# Side-chain changes in a minibinder against a thioredoxin domain-containing protein

The target was a thioredoxin domain-containing protein from Gemmatimonadota.

Target sequence: MVRRKDGKTERRKVVAGLAVAVALAGATRLQAQFDAGIPVGSKAPAVTINDLDGKPVDLGTVLGKKAVLLEFWATWCPLCKALLPQLGRVHDAFGDRVELIGVNVTVNDSKDRIRRYLAEHRPPFRVLFDDRGAGARAYDVPGTSFVVVVDPGGRVVYTGSGEDQDLVSHSGLVNRQGGPYDARIRVPNFAPAGHSASVPRVPTGSATWS

Starting binder sequence: MTEEEVYEKFKKKYLKLLKEKIPDGPPPNEERILFFIKHQFKFFKKKYKNKTPEELVDLIDDYFDQFQ

The predicted pose of the binder on its target:
Amino acid sequence: MVRRKDGKTERRKVVAGLAVAVALAGATRLQAQFDAGIPVGSKAPAVTINDLDGKPVDLGTVLGKKAVLLEFWATWCPLCKALLPQLGRVHDAFGDRVELIGVNVTVNDSKDRIRRYLAEHRPPFRVLFDDRGAGARAYDVPGTSFVVVVDPGGRVVYTGSGEDQDLVSHSGLVNRQGGPYDARIRVPNFAPAGHSASVPRVPTGSATWS
Amino acid sequence: MTEEEVYEKFKKKYLKLLKEKIPDGPPPNEERILFFIKHQFKFFKKKYKNKTPEELVDLIDDYFDQFQ
């Protein structure tokens, strides 16, 4: 990874030794999730899935044009509920830069149950109703709570399942391709009179330096 | 025992837990649910690779306990 970083500091070498072991263990955890479902690196399939009103929604209208997070979910899925705070953080941090889409797998679910769930839990995603299974087949979906992150070029860059995913990090990586936030992370120690007006203010106010 | 026997025990457990979580939900579409059971079983086998069928059967409950 990434890390082009670094072997620079002794703290980092100790952390890097742990990070290599953790990266292998973390890769094992992430690999088990990457080993299920559509492979990372695939072109994300542009399938058409109906919304709750029966209107067809062509995913090709957003895939390849902006980053997309898909979650395959059900109202009865406790791991899906456990992801809601992270989905909220992705929504708050990235706004329109990431399209959030919740594809209901239509296993023992109904439109009425889904509408009640939306009213109660208010997930921050657009809901599709995969009643013909086209989405689940195209993405080789292994089960509920399965998340696919697609970069703006239309390539799958992450898949995962379960409550312990890190959706903010993976959604941020697709938006950081040399963008202004990378330059700002370098911390210019100066207090320029700079024009922050062109920088989106909402997300940077809540983030600490990381 | 055979992998098919492991799958049938896995499938029975999945269906039992689904009924427990949604006792008043609509009945599942059989084709849709079998798709997901097969894919979950594929993930289960990858998680516990290098296990015998007998060992896999003993791990079914542990696998599903994470979804309690």

All structures and binding effects were computed rather than measured, and may be mistaken.

## Trial 1: F43K/F67L

Binder F43, in helix 2, grazed target A36, and F67, in helix 3, rested on target L79. With F43K/F67L, predicted affinity decreased relative to the starting design, which remained the current lead. No reliable pose emerged; losing aromatic surface may have hurt, but neither change was isolated.

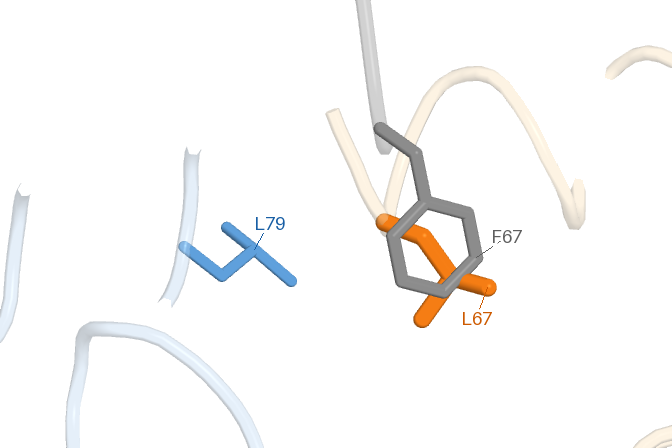
F67L near target L79, overlaid on the earlier pose, with the old side chain gray, the new orange and target residues blue. Each close-up shows one of several predicted models, with close polar atoms joined by dashes; the discussion ignores those that don't recur across predictions.

## Trial 2: I22V

I22V shortened a binder loop residue lying against target W76, N108 and R113. Predicted binding deteriorated versus the current lead. The variant could not be placed confidently, so contacts offered no explanation.

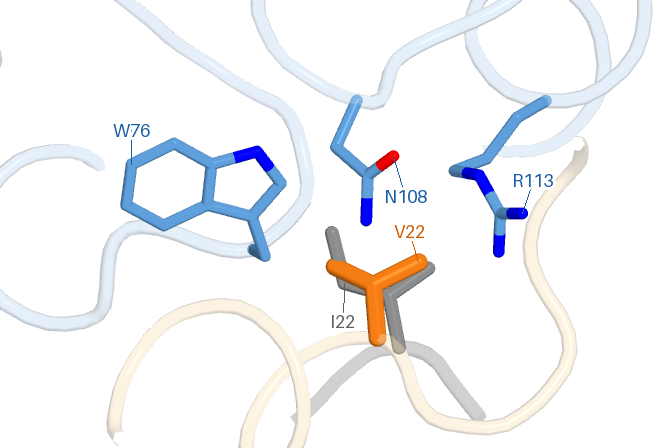
I22V beside target W76, N108 and R113.

## Trial 3: Y14M/F35V/H39F

Binder Y14, in helix 1, brushed target W76. In helix 2, F35 touched target A136, while H39 hydrogen-bonded to target D140 and met P142. According to the structural model, Y14M/F35V/H39F decreased binding. The pose was uncertain, although phenylalanine could not have kept histidine's hydrogen bond.

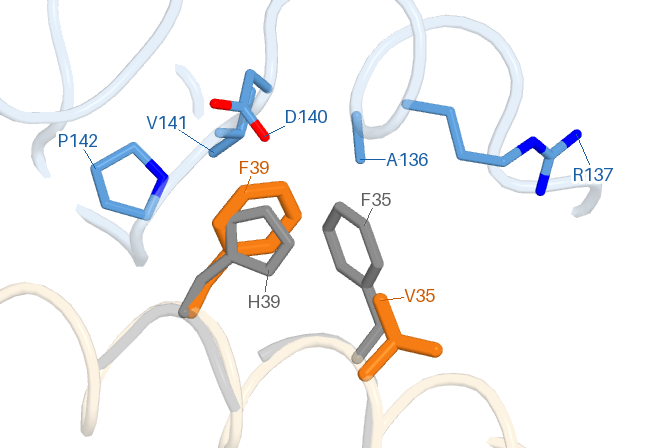
H39F and F35V near target A136, D140 and P142.

## Trial 4: I22V/H39K/F67Y

Binder I22 contacted target W76, N108 and R113, H39 bonded to target D140, and F67 met target L79. With I22V/H39K/F67Y, predicted affinity increased, and all three changes entered the current lead.

V22 kept the same partners, K39 formed a salt bridge with target D140, and Y67 lay against target W76 and P78, leaving L79 to binder Q66. Since I22V alone had been unfavorable, the gain probably came from the charge pair, the rearranged helix 3 contacts, or both.

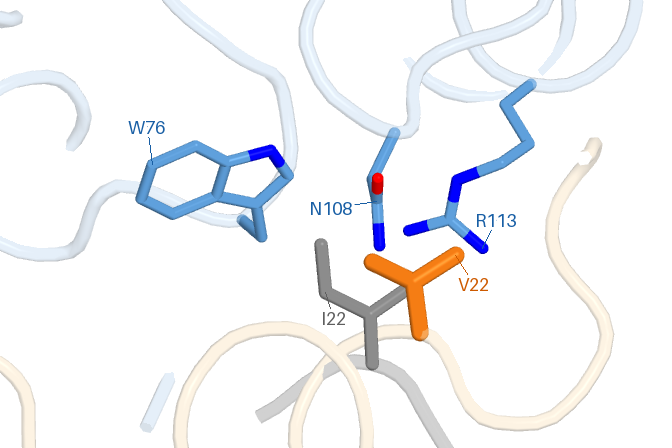
I22V among target W76, N108 and R113.

## Trial 5: R32F

Binder R32, in helix 2, hydrogen-bonded to target T106 and the backbone of D130 and D131. With R32F, modelled binding improved greatly over the current lead, and the change was kept. The ring lay across target V105, T106, V107, D131, G133 and A136. It may have helped by covering this partly nonpolar patch and removing a positive charge near target R137.

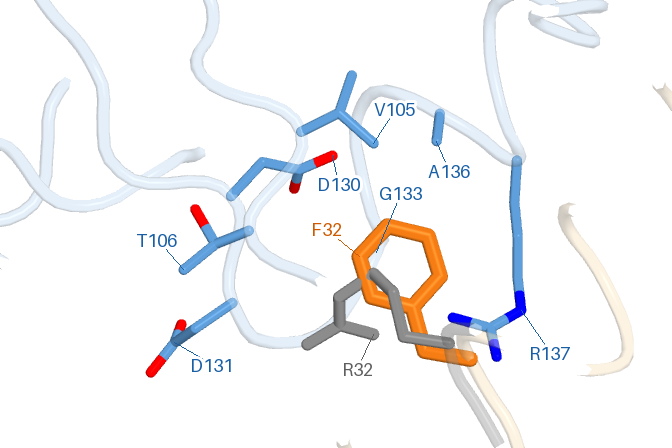
R32F near target V105, T106, D130, D131 and R137.

## Trial 6: F32Q

F32Q replaced that broadly packed ring with an amide. According to the structural model, it increased binding further, and the variant became the current lead. Q32 hydrogen-bonded to target R137 and the backbone of V105 and D130, while binder N29 gained bonds to target T106 and D131. A neutral group that both donates and accepts hydrogen bonds apparently suited this site better than packing alone.

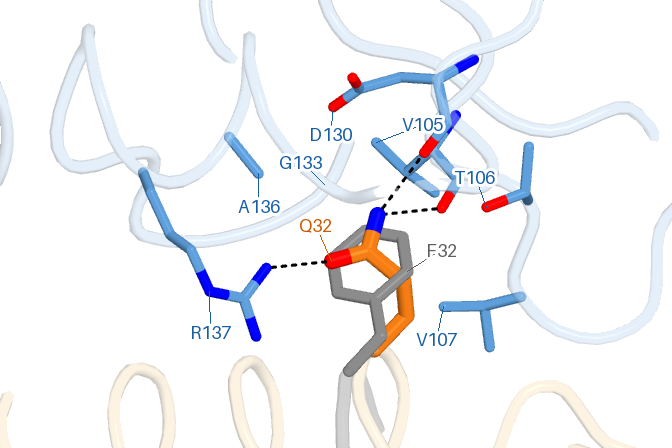
F32Q near target V105, D130 and R137.

## Trial 7: Y14L/Q40W

Binder Y14 now grazed target V107, and Q40, in helix 2, hydrogen-bonded to the backbone of target P142. With Y14L/Q40W, predicted affinity fell sharply relative to the current lead. L14 had no lasting contact, W40 met target F34, and the binder shifted. The indole may have been too bulky beside target P142, though its effect was not isolated.

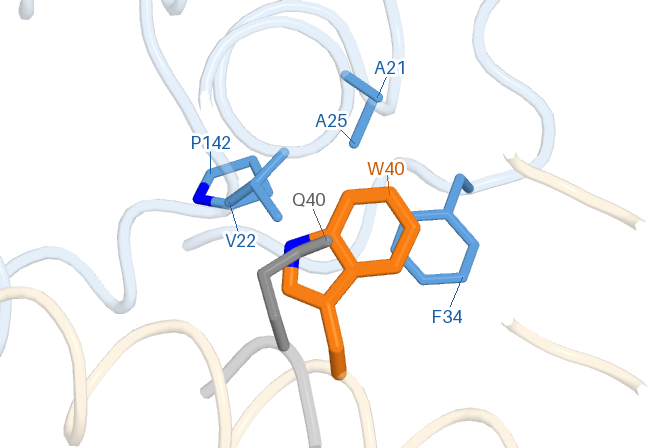
Q40W with target F34 and P142.

## Trial 8: K21L/K39E

Binder K21, in helix 1, leaned on target W76, and K39 paired with target D140. With K21L/K39E, predicted binding deteriorated greatly versus the current lead. In an altered pose, L21 met target P78 and E39 met target R137. Repulsion from target D140 was a plausible cause, although K21L may have contributed.

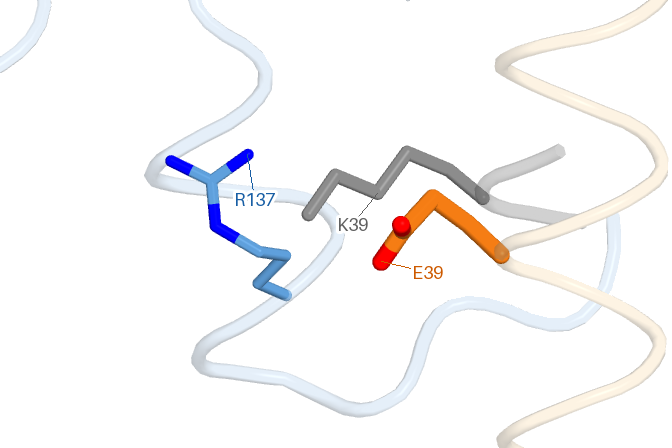
K39E with target R137.

## Trial 9: P28N

Binder P28, in the loop before helix 2, made no persistent target contact. According to the structural model, P28N greatly decreased binding. N28 only brushed target N108, and the binder moved. Proline restricts the backbone, so it may have held the loop in a useful shape.

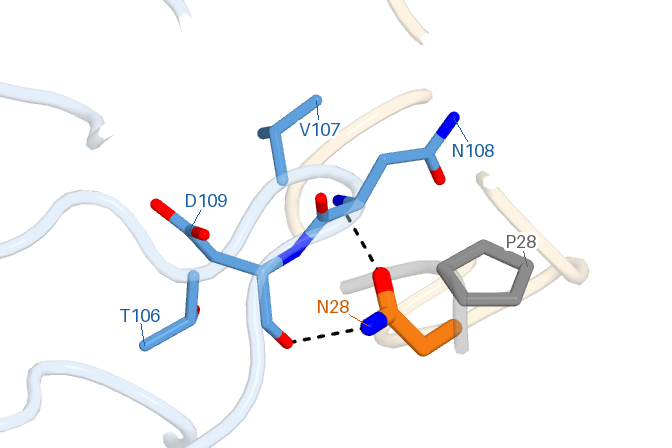
P28N near target T106, V107, N108 and D109.

## Trial 10: I33T/F36L/Q40R

In binder helix 2, I33 touched target V107, F36 covered target V105, V107, A136 and V141 through G143, and Q40 bonded to target P142. With I33T/F36L/Q40R, predicted affinity dropped far below that of the current lead. The pose changed: T33 kept its partner, L36 reached only target V105 and V141, and R40 met target T208 and W209. Poorer filling of the hydrophobic patch probably contributed.

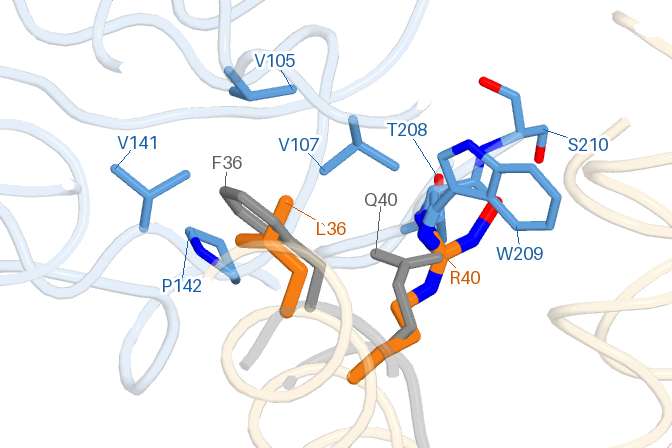
F36L and Q40R with target V105, V141, T208 and W209.

## Trial 11: Q32L

Q32L replaced the binder amide that bonded to target V105, D130 and R137. Computed binding deteriorated sharply versus the current lead. L32 touched target V107 and G133 in a shifted pose, and binder N29 lost its bonds to target T106. Leucine's limited packing apparently could not compensate for the polar network.

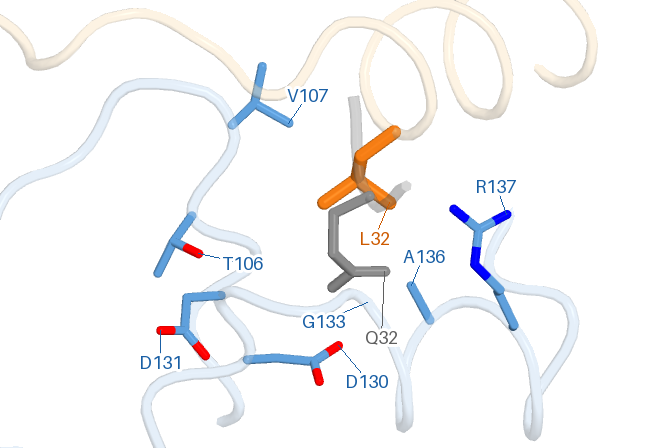
Q32L near target V107, D130, G133 and R137.

## Trial 12: V22A

Binder V22 sat against target W76, N108 and R113. According to the structural model, V22A greatly decreased binding. A22 retained only target N108, suggesting that a methyl group was too small to span the site.

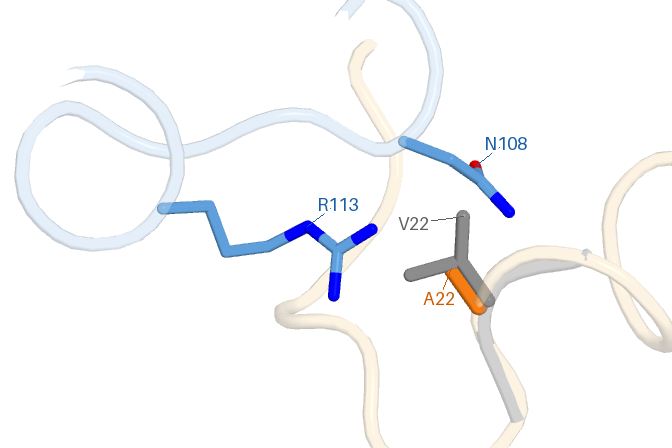
V22A with target N108 and R113.

## Trial 13: Q40H

Q40H altered the binder residue bonded to the backbone of target P142. Predicted affinity decreased steeply relative to the current lead. H40 kept that bond, but the binder shifted, and K21, V22 and F36 each lost packing. The rigid ring may have preserved the local bond at the expense of the overall fit.

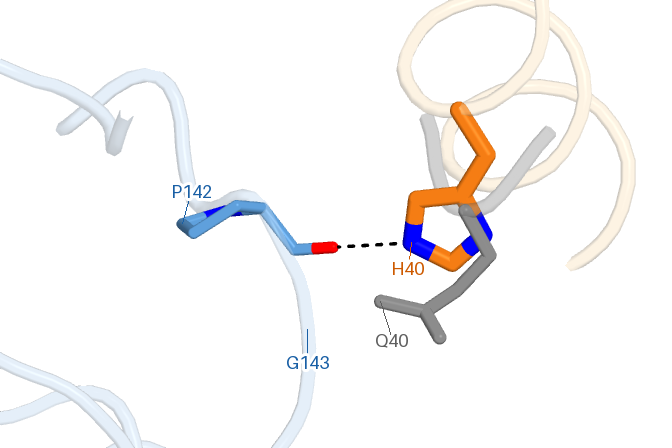
Q40H beside target P142 and G143.

## Trial 14: Q40E/Y48K

Binder Q40 bonded to target P142, whereas Y48, later in helix 2, had no stable target contact. With Q40E/Y48K, predicted binding improved over the current lead, and both changes were retained. E40 rested on target G143, K48 remained without a steady partner, and binder K46 gained a hydrogen bond to the backbone of target D35. The bond to P142 thus seemed dispensable, but neither change could be credited alone.

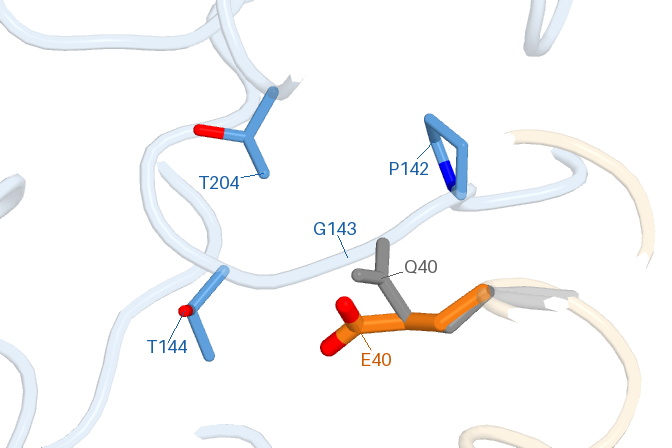
Q40E near target P142, G143 and T144.

## Trial 15: K46R/Q68Y

Binder K46, in helix 2, held target D35 through a salt bridge and a backbone hydrogen bond; the terminal Q68 grazed target P78. According to the structural model, K46R/Q68Y greatly decreased binding. The pose moved, R46 kept only the salt bridge, and Y68 found no lasting partner. Lysine's geometry may have mattered beyond its charge, though Q68Y could also have been responsible.

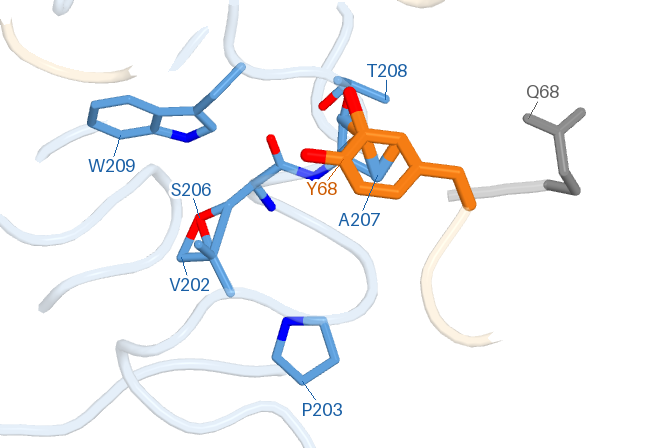
Q68Y with target V202, P203, T208 and W209.

## Trial 16: L17T/L18I

In binder helix 1, L17 brushed target W76, and L18 packed against target W76, V107 and N108. With L17T/L18I, predicted affinity fell far below that of the current lead. The binder shifted, T17 lost contact, and I18 no longer reached target V107. Both new residues were β-branched, which may have disturbed the helix or its packing.

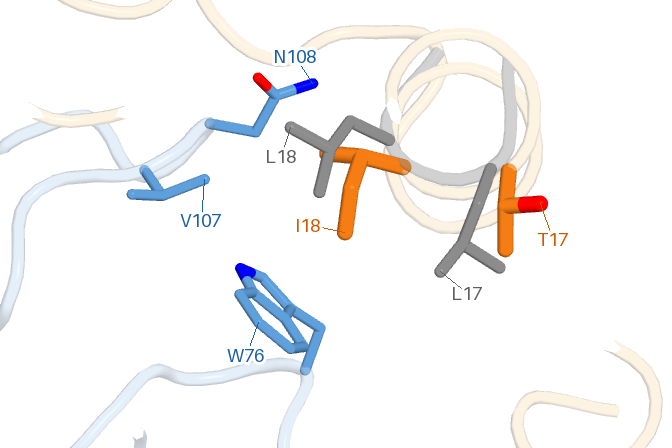
L18I and L17T near target W76, V107 and N108.

## Trial 17: Q68E

Q68E added a charge at the binder's terminus, which lightly touched target P78. Predicted binding held roughly steady versus the current lead, and the change was not adopted. E68 made the same glancing contact, probably too peripheral to matter.

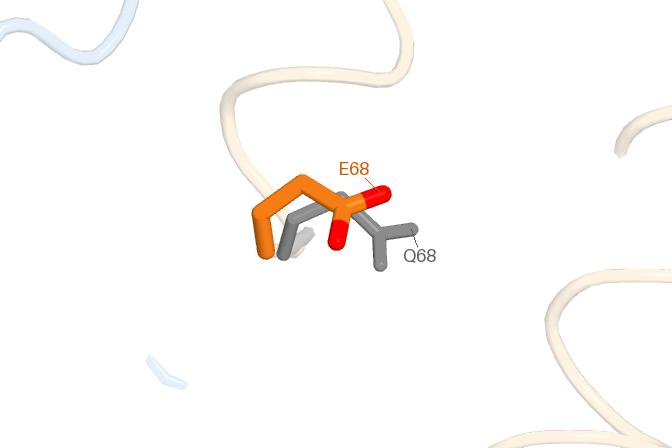
Q68E, with no target residue close enough to draw.

## Trial 18: V22L/K46E/L59P

Binder V22 touched target W76, N108 and R113, K46 paired with target D35, and L59, in helix 3, had no steady target contact. According to the structural model, V22L/K46E/L59P greatly decreased binding. In the shifted pose, L22 kept valine's partners, while neither E46 nor P59 engaged the target. Charge reversal near target D35 and a helix-breaking proline were both plausible causes.

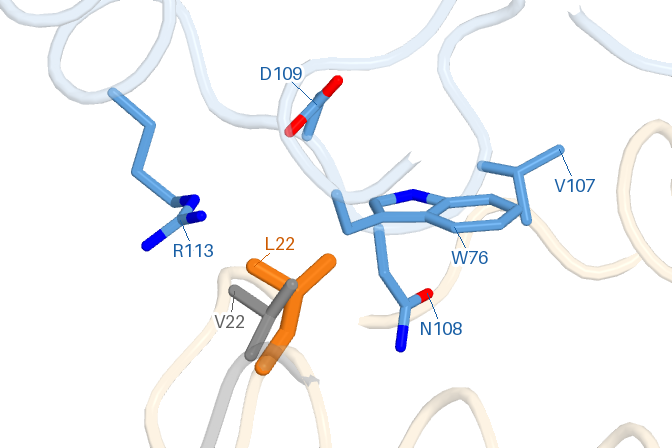
V22L near target W76, N108 and R113.

## The final design

The best design came from trial 14 and carried I22V/R32Q/H39K/Q40E/Y48K/F67Y. It was predicted to bind far better than the starting design, through a confidently modelled interface.

Final binder sequence: MTEEEVYEKFKKKYLKLLKEKVPDGPPPNEEQILFFIKKEFKFFKKKKKNKTPEELVDLIDDYFDQYQ

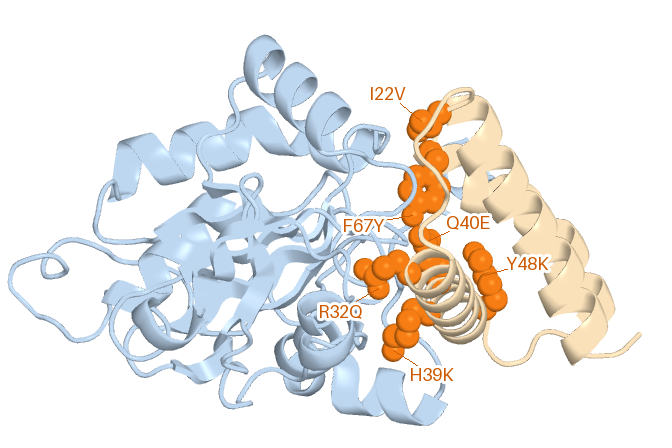
The final complex, with the target pale blue, the binder pale orange and side chains differing from the start as orange spheres.

## What the predictions favored

The predictions favored a hydrophobic center, with binder F36 spanning target V105, V107 and V141, flanked by binder I33 and F35. Target W76 was surrounded by binder L18, K21, V22 and Y67, and position 22 needed more bulk than alanine offered.

Around this center, they favored matched polar groups: glutamine at binder position 32 for the target's backbone and R137, N29 for target T106, and lysines at 39 and 46 facing target D140 and D35. Binder position 40 accommodated glutamine or glutamate, and P28 was worth keeping despite lacking steady contact.

The clearest changes to avoid were V22A, P28N, Q32L and Q40H, each tested alone. Acidic residues at binder positions 39 or 46, a smaller side chain at 36, bulky ones at 40, β-branching at 17 and 18, and proline in helix 3 were also disfavored, although that evidence came only from combined changes.